# Designing a minibinder against a response regulator receiver domain

The starting design is a 63-residue minibinder that lays two helices against a response regulator receiver domain-containing protein from Hydrobacter penzbergensis. Every structure and outcome here is computed, with the effect of each change inferred from modelling rather than measured.

Target sequence: MTVNILIADDDEVMLQIIRSVLSRGKGFQLFIARNGKEAIQIKEKNKIDLVITDLMMPYANGFEVISAFRRDPETAGVPVVIVSSIGNEEAVIEGFKLGADDFIQKPIQVGEFMSRINRLLAKSSTNLP

Starting binder sequence: PSEEDKKLDELAQMQQRRKEKAEKELKEKFPDMDPEAFERLKAAAIMMVEQIFLKIFKALFIQ

Folding the sequences together gives this model.
Amino acid sequence: MTVNILIADDDEVMLQIIRSVLSRGKGFQLFIARNGKEAIQIKEKNKIDLVITDLMMPYANGFEVISAFRRDPETAGVPVVIVSSIGNEEAVIEGFKLGADDFIQKPIQVGEFMSRINRLLAKSSTNLP
Amino acid sequence: PSEEDKKLDELAQMQQRRKEKAEKELKEKFPDMDPEAFERLKAAAIMMVEQIFLKIFKALFIQ
């Protein structure tokens, strides 16, 4: 059983860290987007089980990603976690208003990151096969 | 947590601290800069920090 995780972040170091951590286990397939436009294209071509998105990305931002998932009935229930680098509290609040499920502040800590991801996946297990 | 996890945590923390320091230094040097110009300057400085830390990541974890 493969869990498809979409990671949208323009910070290449953060992407490499998340990829390294998530790739250690079996059962995760990772889809990497460096902006919201790429993330939405991946959403349209693949079944995504969890989204990790930064809010402040060039071109198309994380708000567009959250909105795209929530507007589509097929993806409206997919867990979305925000990853934010700084005290952009208004942006995080707006992300929750659009339907995000959790927030992880940068810099990530691997243990906390994994715990929160696993919790979200466990909560949505009734929506997974 | 594994030793690799501790190194990854430290790298993420160091990058974030350096980005924050760079922004702070820019605000101190240019306290009256036009906000849009300042955001462009900050974005460029942040990109430079990210490039440095990407090289560090590759040196530590990709060989």

On the binder's first helix, Glu4 and Asp5 form salt bridges with target Arg24, and Leu8 rests against target Ile17 and Val110. Binder Asp9 hydrogen-bonds to the backbone of that valine, while binder Gln13 and Gln16 lie against target Pro107. Binder Gln15 and Lys19 both reach target Asp11.

On the second helix, binder Glu50 also sits near target Asp11, binder Leu54 touches target Glu12, and binder Phe57 covers target Gln16 and Ile17.

All changes are in the binder. Each mutant is made from the running best, initially the starting design, and compared with it.

## Phe57 to Met

What happens when Phe57, on the second helix, becomes Met?

Prediction: The mutant is strongly disfavored by the calculation. The phenylalanine ring lies against target Gln16 and Ile17, but with methionine the binder cannot be placed reliably, so its new contacts are unknown. Both side chains are hydrophobic, which suggests that a broad, rigid ring offers something a flexible chain does not.

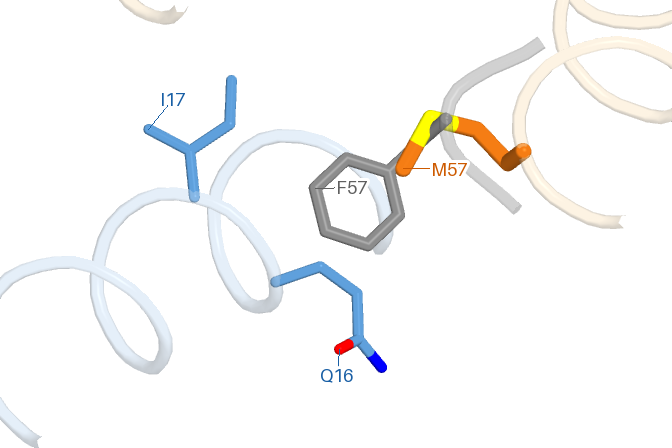
Phe57 to Met overlaid on the earlier pose near target Gln16 and Ile17, with the old side chain gray, the new one orange and target residues blue. Throughout, dashed lines are the polar contacts of just the one model drawn; some don't hold up in repeat predictions, and the text doesn't count them.

## Glu4 to Lys and Leu54 to Phe

How does the design fare with Glu4 changed to Lys and Leu54 to Phe?

Prediction: Predicted binding is much weaker, and no dependable pose emerges. Lysine would replace the salt bridge to target Arg24 with two positive charges side by side. Phenylalanine adds bulk where leucine meets target Glu12. Either change could be responsible.

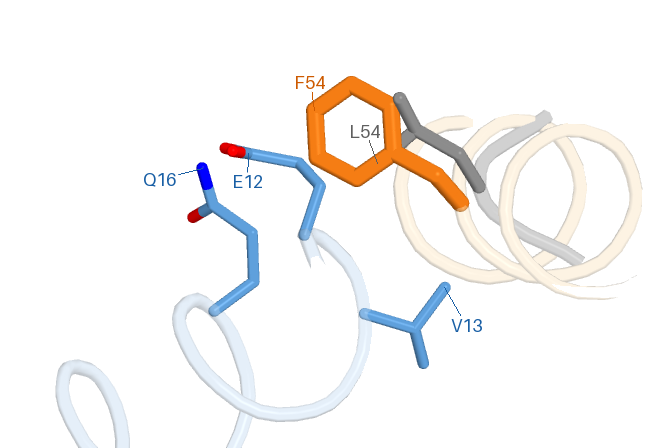
Leu54 to Phe overlaid on the earlier pose, with target Glu12, Val13 and Gln16.

## Leu8 to Val and Glu50 to Leu

What follows from changing Leu8 to Val together with Glu50 to Leu?

Prediction: The pair scores far below the running best. The binder's position becomes uncertain, so any explanation rests on the old contacts. Valine may be too short to reach target Ile17 and Val110 as Leu8 does. Leucine at 50 removes a negative charge beside target Asp11, but offers that carboxylate no polar partner. The two effects cannot be separated.

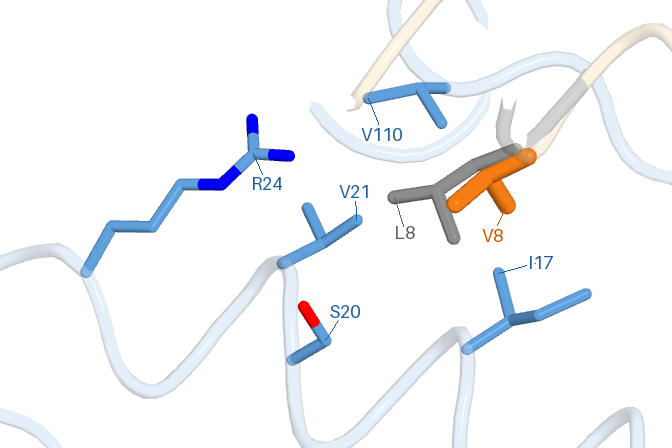
Leu8 to Val overlaid on the earlier pose, among target Ile17, Ser20, Val21, Arg24 and Val110.

## Asp5 to Glu

Does it matter if Asp5, early in the first helix, becomes Glu?

Prediction: This change is expected to reduce affinity sharply, and the model settles on no trustworthy arrangement. Aspartate pairs with target Arg24 while touching target Val110. Glutamate keeps the charge but adds a methylene group, so reach and geometry probably matter here as well as charge.

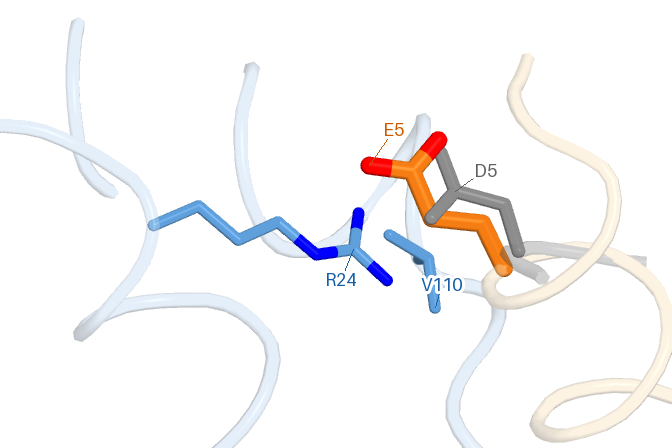
Asp5 to Glu overlaid on the earlier pose, beside target Arg24 and Val110.

## Gln15 to Arg

What is the effect of changing Gln15, on the first helix, to Arg?

Prediction: Predicted binding is greatly reduced. Glutamine hydrogen-bonds to target Asp11 and leans on target Val13, whereas the arginine mutant yields no reliable complex. A positive charge might seem a natural partner for the aspartate, but the longer side chain may not fit this space.

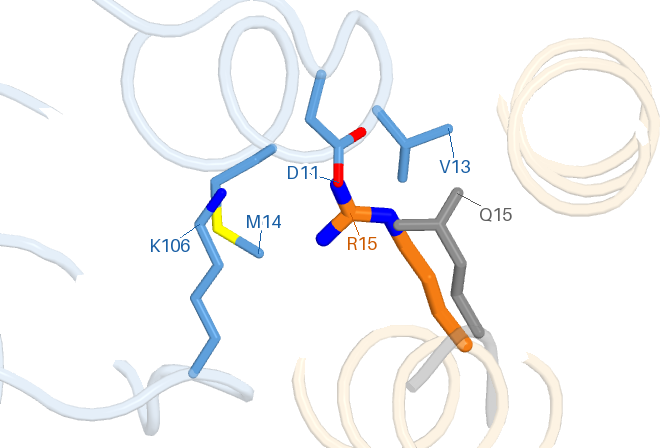
Gln15 to Arg overlaid on the earlier pose, with target Asp11, Val13, Met14 and Lys106.

## Asp9 to Asn

How does the calculation treat Asp9 to Asn, also on the first helix?

Prediction: It strongly favors the change. Asparagine keeps the hydrogen bond to the backbone of target Val110 and the contact with target Gln109. It adds a hydrogen bond to that glutamine and packs against the valine. The amide is about the size of the carboxylate but can donate hydrogen bonds as well as accept them, which probably suits this site. The mutant becomes the running best.

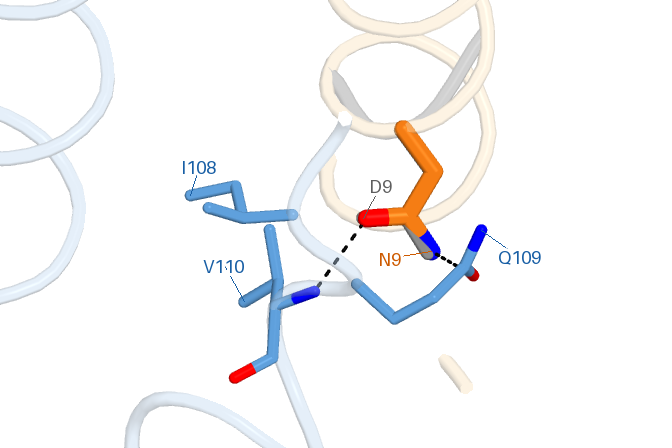
Asp9 to Asn beside target Ile108, Gln109 and Val110.

## Phe57 to Tyr

What if Phe57 gains a hydroxyl group and becomes Tyr?

Prediction: Predicted binding is essentially unchanged. Tyrosine stays against target Gln16, although the contact with target Ile17 drops away. Set beside the methionine result, this suggests that keeping an aromatic ring matters more than keeping that particular contact. The running best retains Phe57.

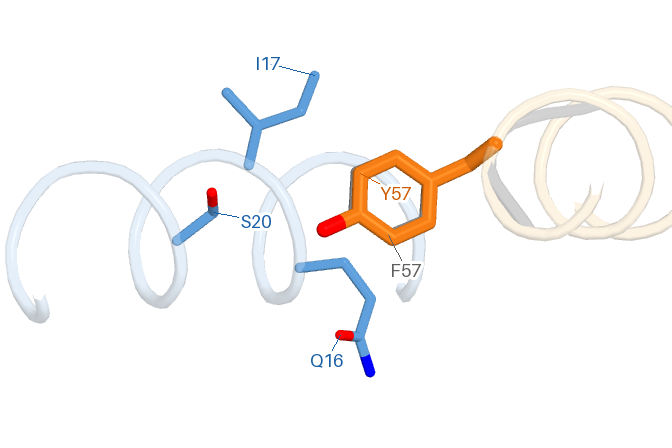
Phe57 to Tyr with target Gln16, Ile17 and Ser20.

## Leu54 to Ala and Phe57 to Leu

What comes of two smaller side chains, Leu54 to Ala and Phe57 to Leu?

Prediction: Predicted binding is far weaker. In the running best, Leu54 touches target Glu12 and Val13, and alanine keeps only the glutamate. Leucine at 57 still meets target Gln16 but loses target Ile17. Thinner packing along the second helix is a plausible cause, though neither change is tested alone.

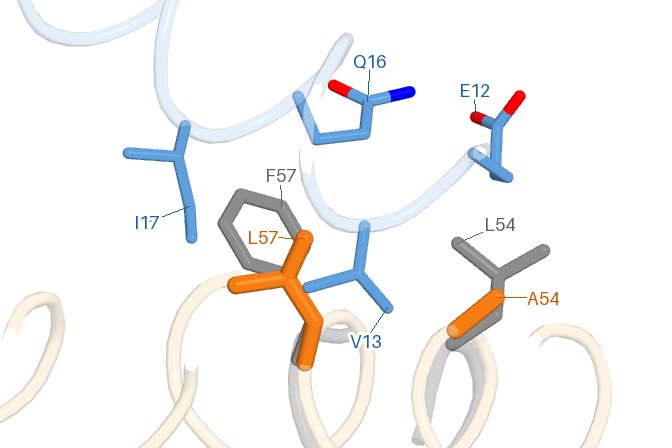
Leu54 to Ala and Phe57 to Leu, facing target Glu12, Val13, Gln16 and Ile17.

## Gln13 to His

How does the first helix respond when Gln13 becomes His?

Prediction: The mutant scores about level with the running best. Histidine lies against target Pro107 just as glutamine does, so this contact seems to accept either polar side chain. The change is not carried forward.

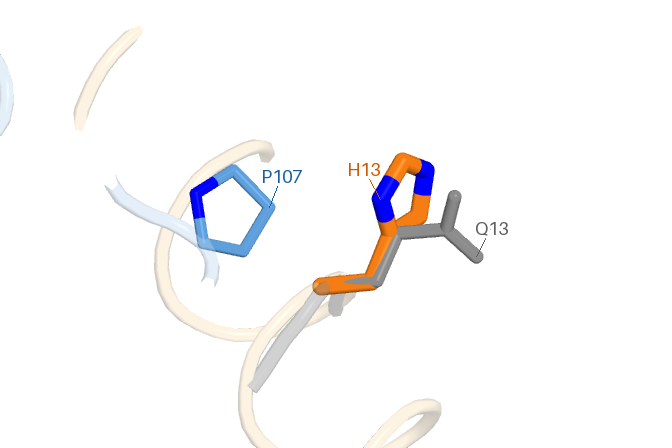
Gln13 to His next to target Pro107.

## Lys19 to Arg

What does exchanging one positive residue for another, Lys19 to Arg, do?

Prediction: The calculation heavily disfavors it. Lysine forms a salt bridge with target Asp11, and arginine forms bridges with both target Asp10 and Asp11. Elsewhere, binder Gln15, Gln16 and Arg40 gain contacts with target Asp11, Ser85 and Tyr59 respectively, while binder Glu50 stops packing against target Asp11. These contacts do not explain the drop, and they show that extra salt bridges need not improve a design.

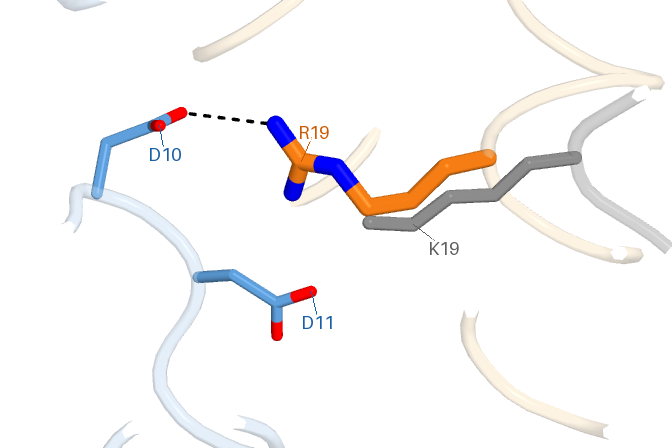
Lys19 to Arg with target Asp10 and Asp11.

## Gln15 to His and Glu50 to Arg

What results from pairing Gln15 to His with Glu50 to Arg?

Prediction: Predicted binding is improved. Histidine preserves the hydrogen bond to target Asp11 and the contact with target Val13. Arginine replaces a like-charge encounter with salt bridges to target Asp10 and Asp11, and also rests on target Val13. Further contacts appear between binder Leu11 and target Ile17, binder Phe53 and target Val13, and binder Phe57 and target Ser20.

The charge reversal is an attractive explanation, but the credit belongs to the pair. Both changes join Asn9 in the running best.

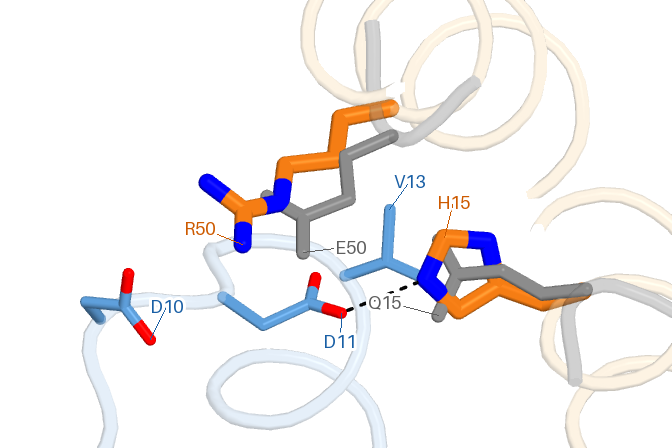
Gln15 to His and Glu50 to Arg around target Asp10, Asp11 and Val13.

## Ala12 to Tyr

What happens when the small Ala12 on the first helix becomes Tyr?

Prediction: A large loss of affinity is expected. Alanine only grazes target Ile17, Pro107 and Ile108, while tyrosine presses on these and on target Val13 and Met14. Binder Phe53 also picks up target Ile17. However, binder Leu11 loses that isoleucine, and binder Gln16 loses its hydrogen bond to target Ser85 and its contact with target Lys106. The ring may be making room for itself at its neighbors' expense.

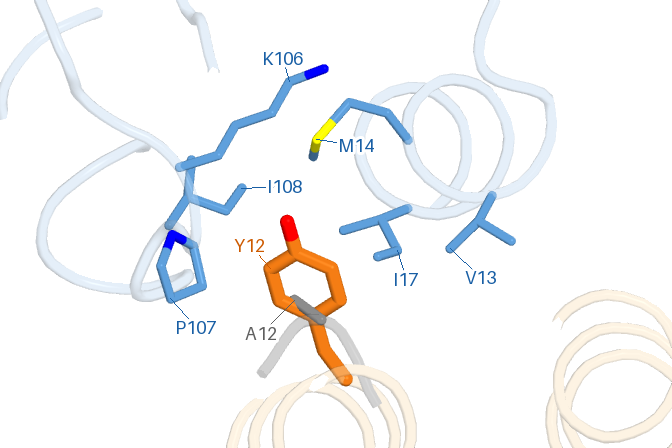
Ala12 to Tyr among target Val13, Met14, Ile17, Lys106, Pro107 and Ile108.

## Ser2 to Gln and Phe57 to Gln

How do Ser2 to Gln, in the opening loop, and Phe57 to Gln fare together?

Prediction: They score far below the running best. Ser2 only brushes target Arg24, and its replacement has no lasting target contact. At 57, packing against target Gln16, Ile17 and Ser20 gives way to faint contact with target Val13 and Gln16. Binder Leu11 also loses target Ile17. The missing ring is the likelier cause, although this pair does not isolate it.

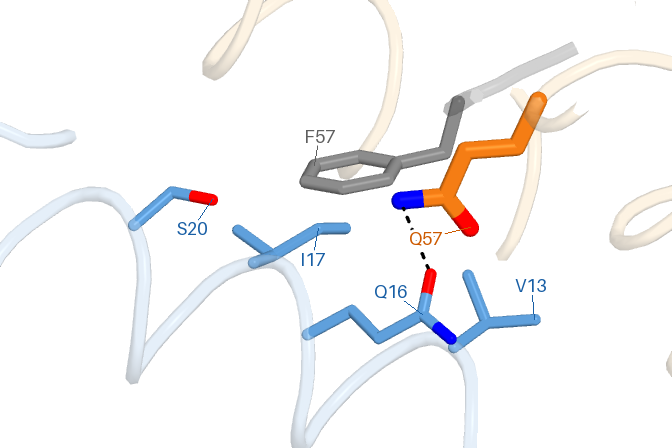
Phe57 to Gln with target Val13, Gln16, Ile17 and Ser20.

## Ala12 to Arg and Phe57 to Met

What does the model make of Ala12 to Arg combined with Phe57 to Met?

Prediction: Predicted binding is much reduced, and the binder's placement is unresolved. Arginine would put a long, charged chain where alanine sits near the nonpolar target Ile17, Pro107 and Ile108. Methionine removes the ring from target Gln16, Ile17 and Ser20 and was already disfavored alone, so the arginine's share is unknown.

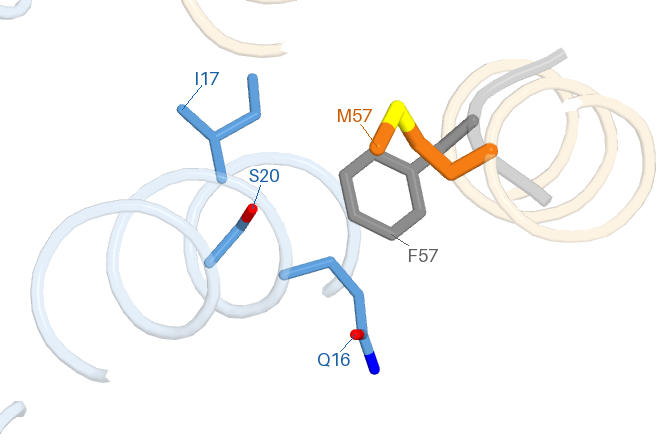
Phe57 to Met overlaid on the earlier pose, near target Gln16, Ile17 and Ser20.

## Gln16 to Trp and Phe57 to Met

What if binder Gln16 to Trp accompanies Phe57 to Met?

Prediction: This combination is strongly disfavored. Tryptophan keeps contact with target Lys106 and Pro107 but gives up the hydrogen bond to target Ser85. Methionine reaches target Gln16 and Ile17 but not Ser20, and binder Leu11 loses target Ile17. Both changes remove interactions, so the tryptophan cannot be judged on its own.

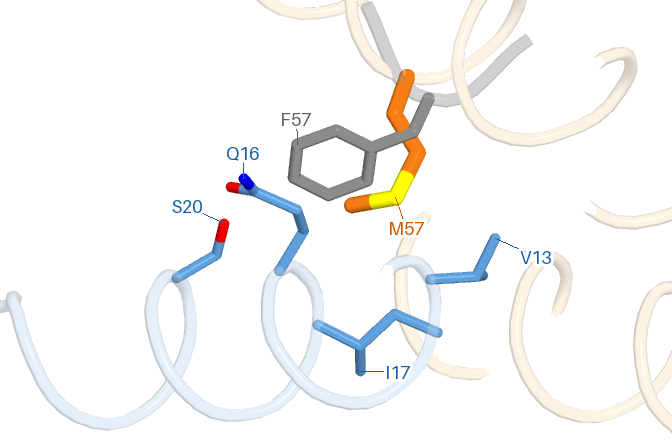
Phe57 to Met facing target Val13, Gln16, Ile17 and Ser20.

## Glu4 to Tyr and Asn9 to Val

Where do Glu4 to Tyr and Asn9 to Val leave the design?

Prediction: Predicted binding is far weaker, with no convincing model of the complex. In the running best, Glu4 only lightly touches target Ser20 and Arg24, whereas Asn9 hydrogen-bonds to target Gln109 and the backbone of target Val110. A valine side chain cannot form hydrogen bonds, making it the more obvious suspect, though tyrosine may contribute.

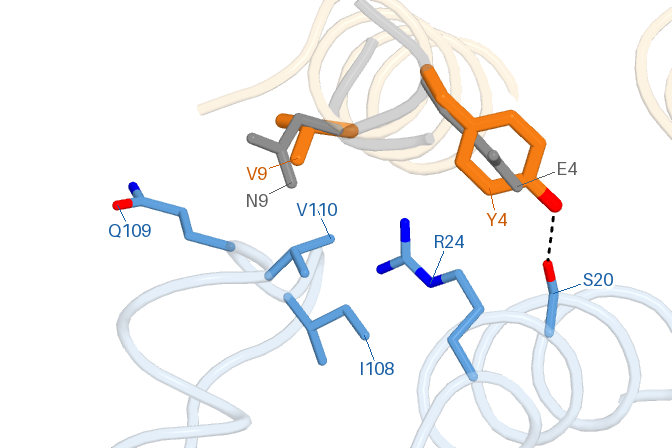
Glu4 to Tyr and Asn9 to Val, with target Ser20, Arg24, Ile108, Gln109 and Val110.

## Lys6 to Arg and Phe30 to Tyr

What follows from Lys6 to Arg on the first helix and Phe30 to Tyr in a loop?

Prediction: The calculation shows no clear preference. Neither position makes steady contact with the target before or after, which fits the small effect of these conservative changes. The running best stays as it is.

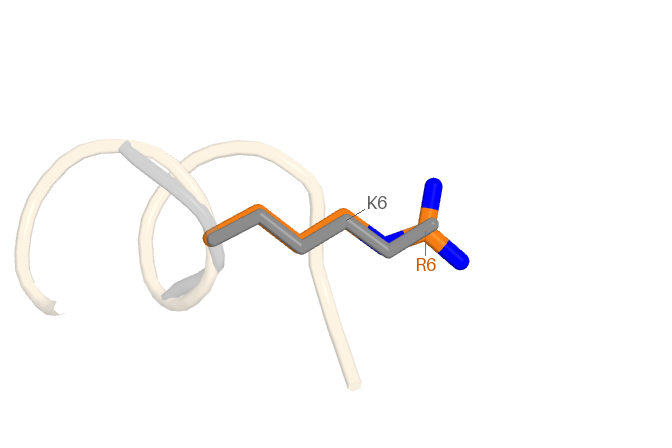
Lys6 to Arg, with no target residue near enough to be drawn.

## Lys19 to Gln and Phe30 to Tyr

And how does Lys19 to Gln fare alongside Phe30 to Tyr?

Prediction: The pair is expected to enhance affinity, and both changes are kept. Glutamine gives up the salt bridge to target Asp11 and only skims it, while Tyr30 still makes no steady target contact. The contacts alone do not explain the gain. Tyr30 made little difference when paired with Arg6, which points toward Gln19 without proving it. With binder Arg50 now serving the target's aspartates, a second positive charge may be unnecessary.

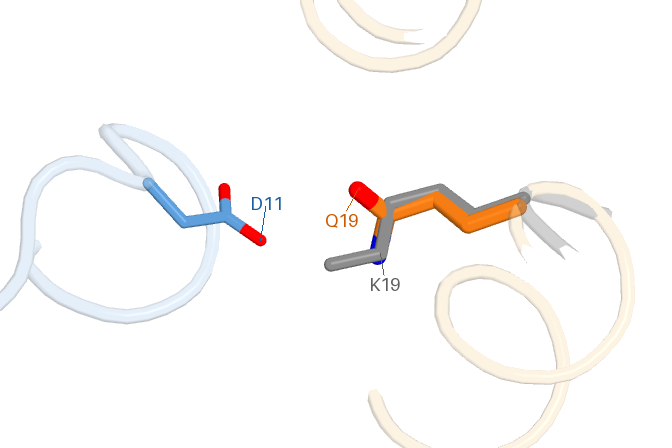
Lys19 to Gln beside target Asp11.

## The final design

The best design overall carries Asp9 to Asn, Gln15 to His, Lys19 to Gln, Phe30 to Tyr and Glu50 to Arg. Its predicted binding is far stronger than that of the starting design, and its interface is modelled with confidence.

Final binder sequence: PSEEDKKLNELAQMHQRRQEKAEKELKEKYPDMDPEAFERLKAAAIMMVRQIFLKIFKALFIQ

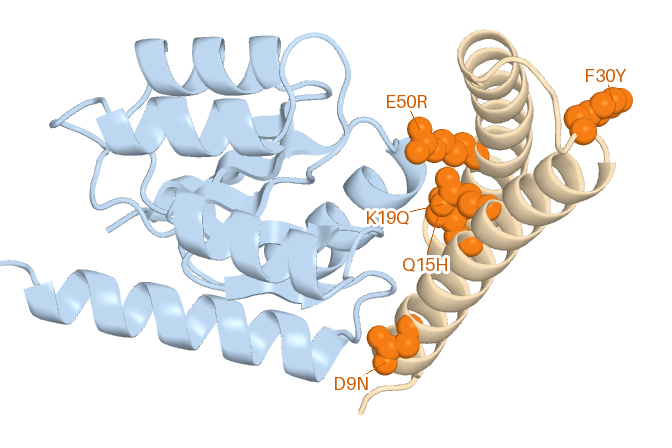
The whole final complex, with the target pale blue, the binder pale orange and the side chains that differ from the start as orange spheres.

## What this target wants from a binder

Around target Arg24, Gln109 and Val110, the predictions favor short, well-matched polar side chains. Binder position 5 prefers Asp to Glu, and position 9 prefers Asn to Asp, the clearest gain from a single change. Binder Glu4 supplies another salt bridge to the arginine in the final model.

Across target Val13, Gln16 and Ile17, they favor hydrophobic cover with an aromatic ring, Phe or Tyr, at binder position 57. Binder Leu8, Leu11, Phe53 and Leu54 complete the packing, though their individual contributions are not isolated. Near target Pro107, the predictions support a small residue at binder position 12 and accept Gln or His at 13, while binder Gln16 provides a hydrogen bond to target Ser85.

At target Asp10 and Asp11, the favored arrangement is binder Arg50 with His15, plus a neutral Gln19. Positive charge appears to need careful placement, since arginine at 15 or 19 is strongly disfavored in the designs where it is tried.

The predictions argue against removing the ring at 57, crowding position 12, lengthening Asp5, or assuming that more contacts make a better binder.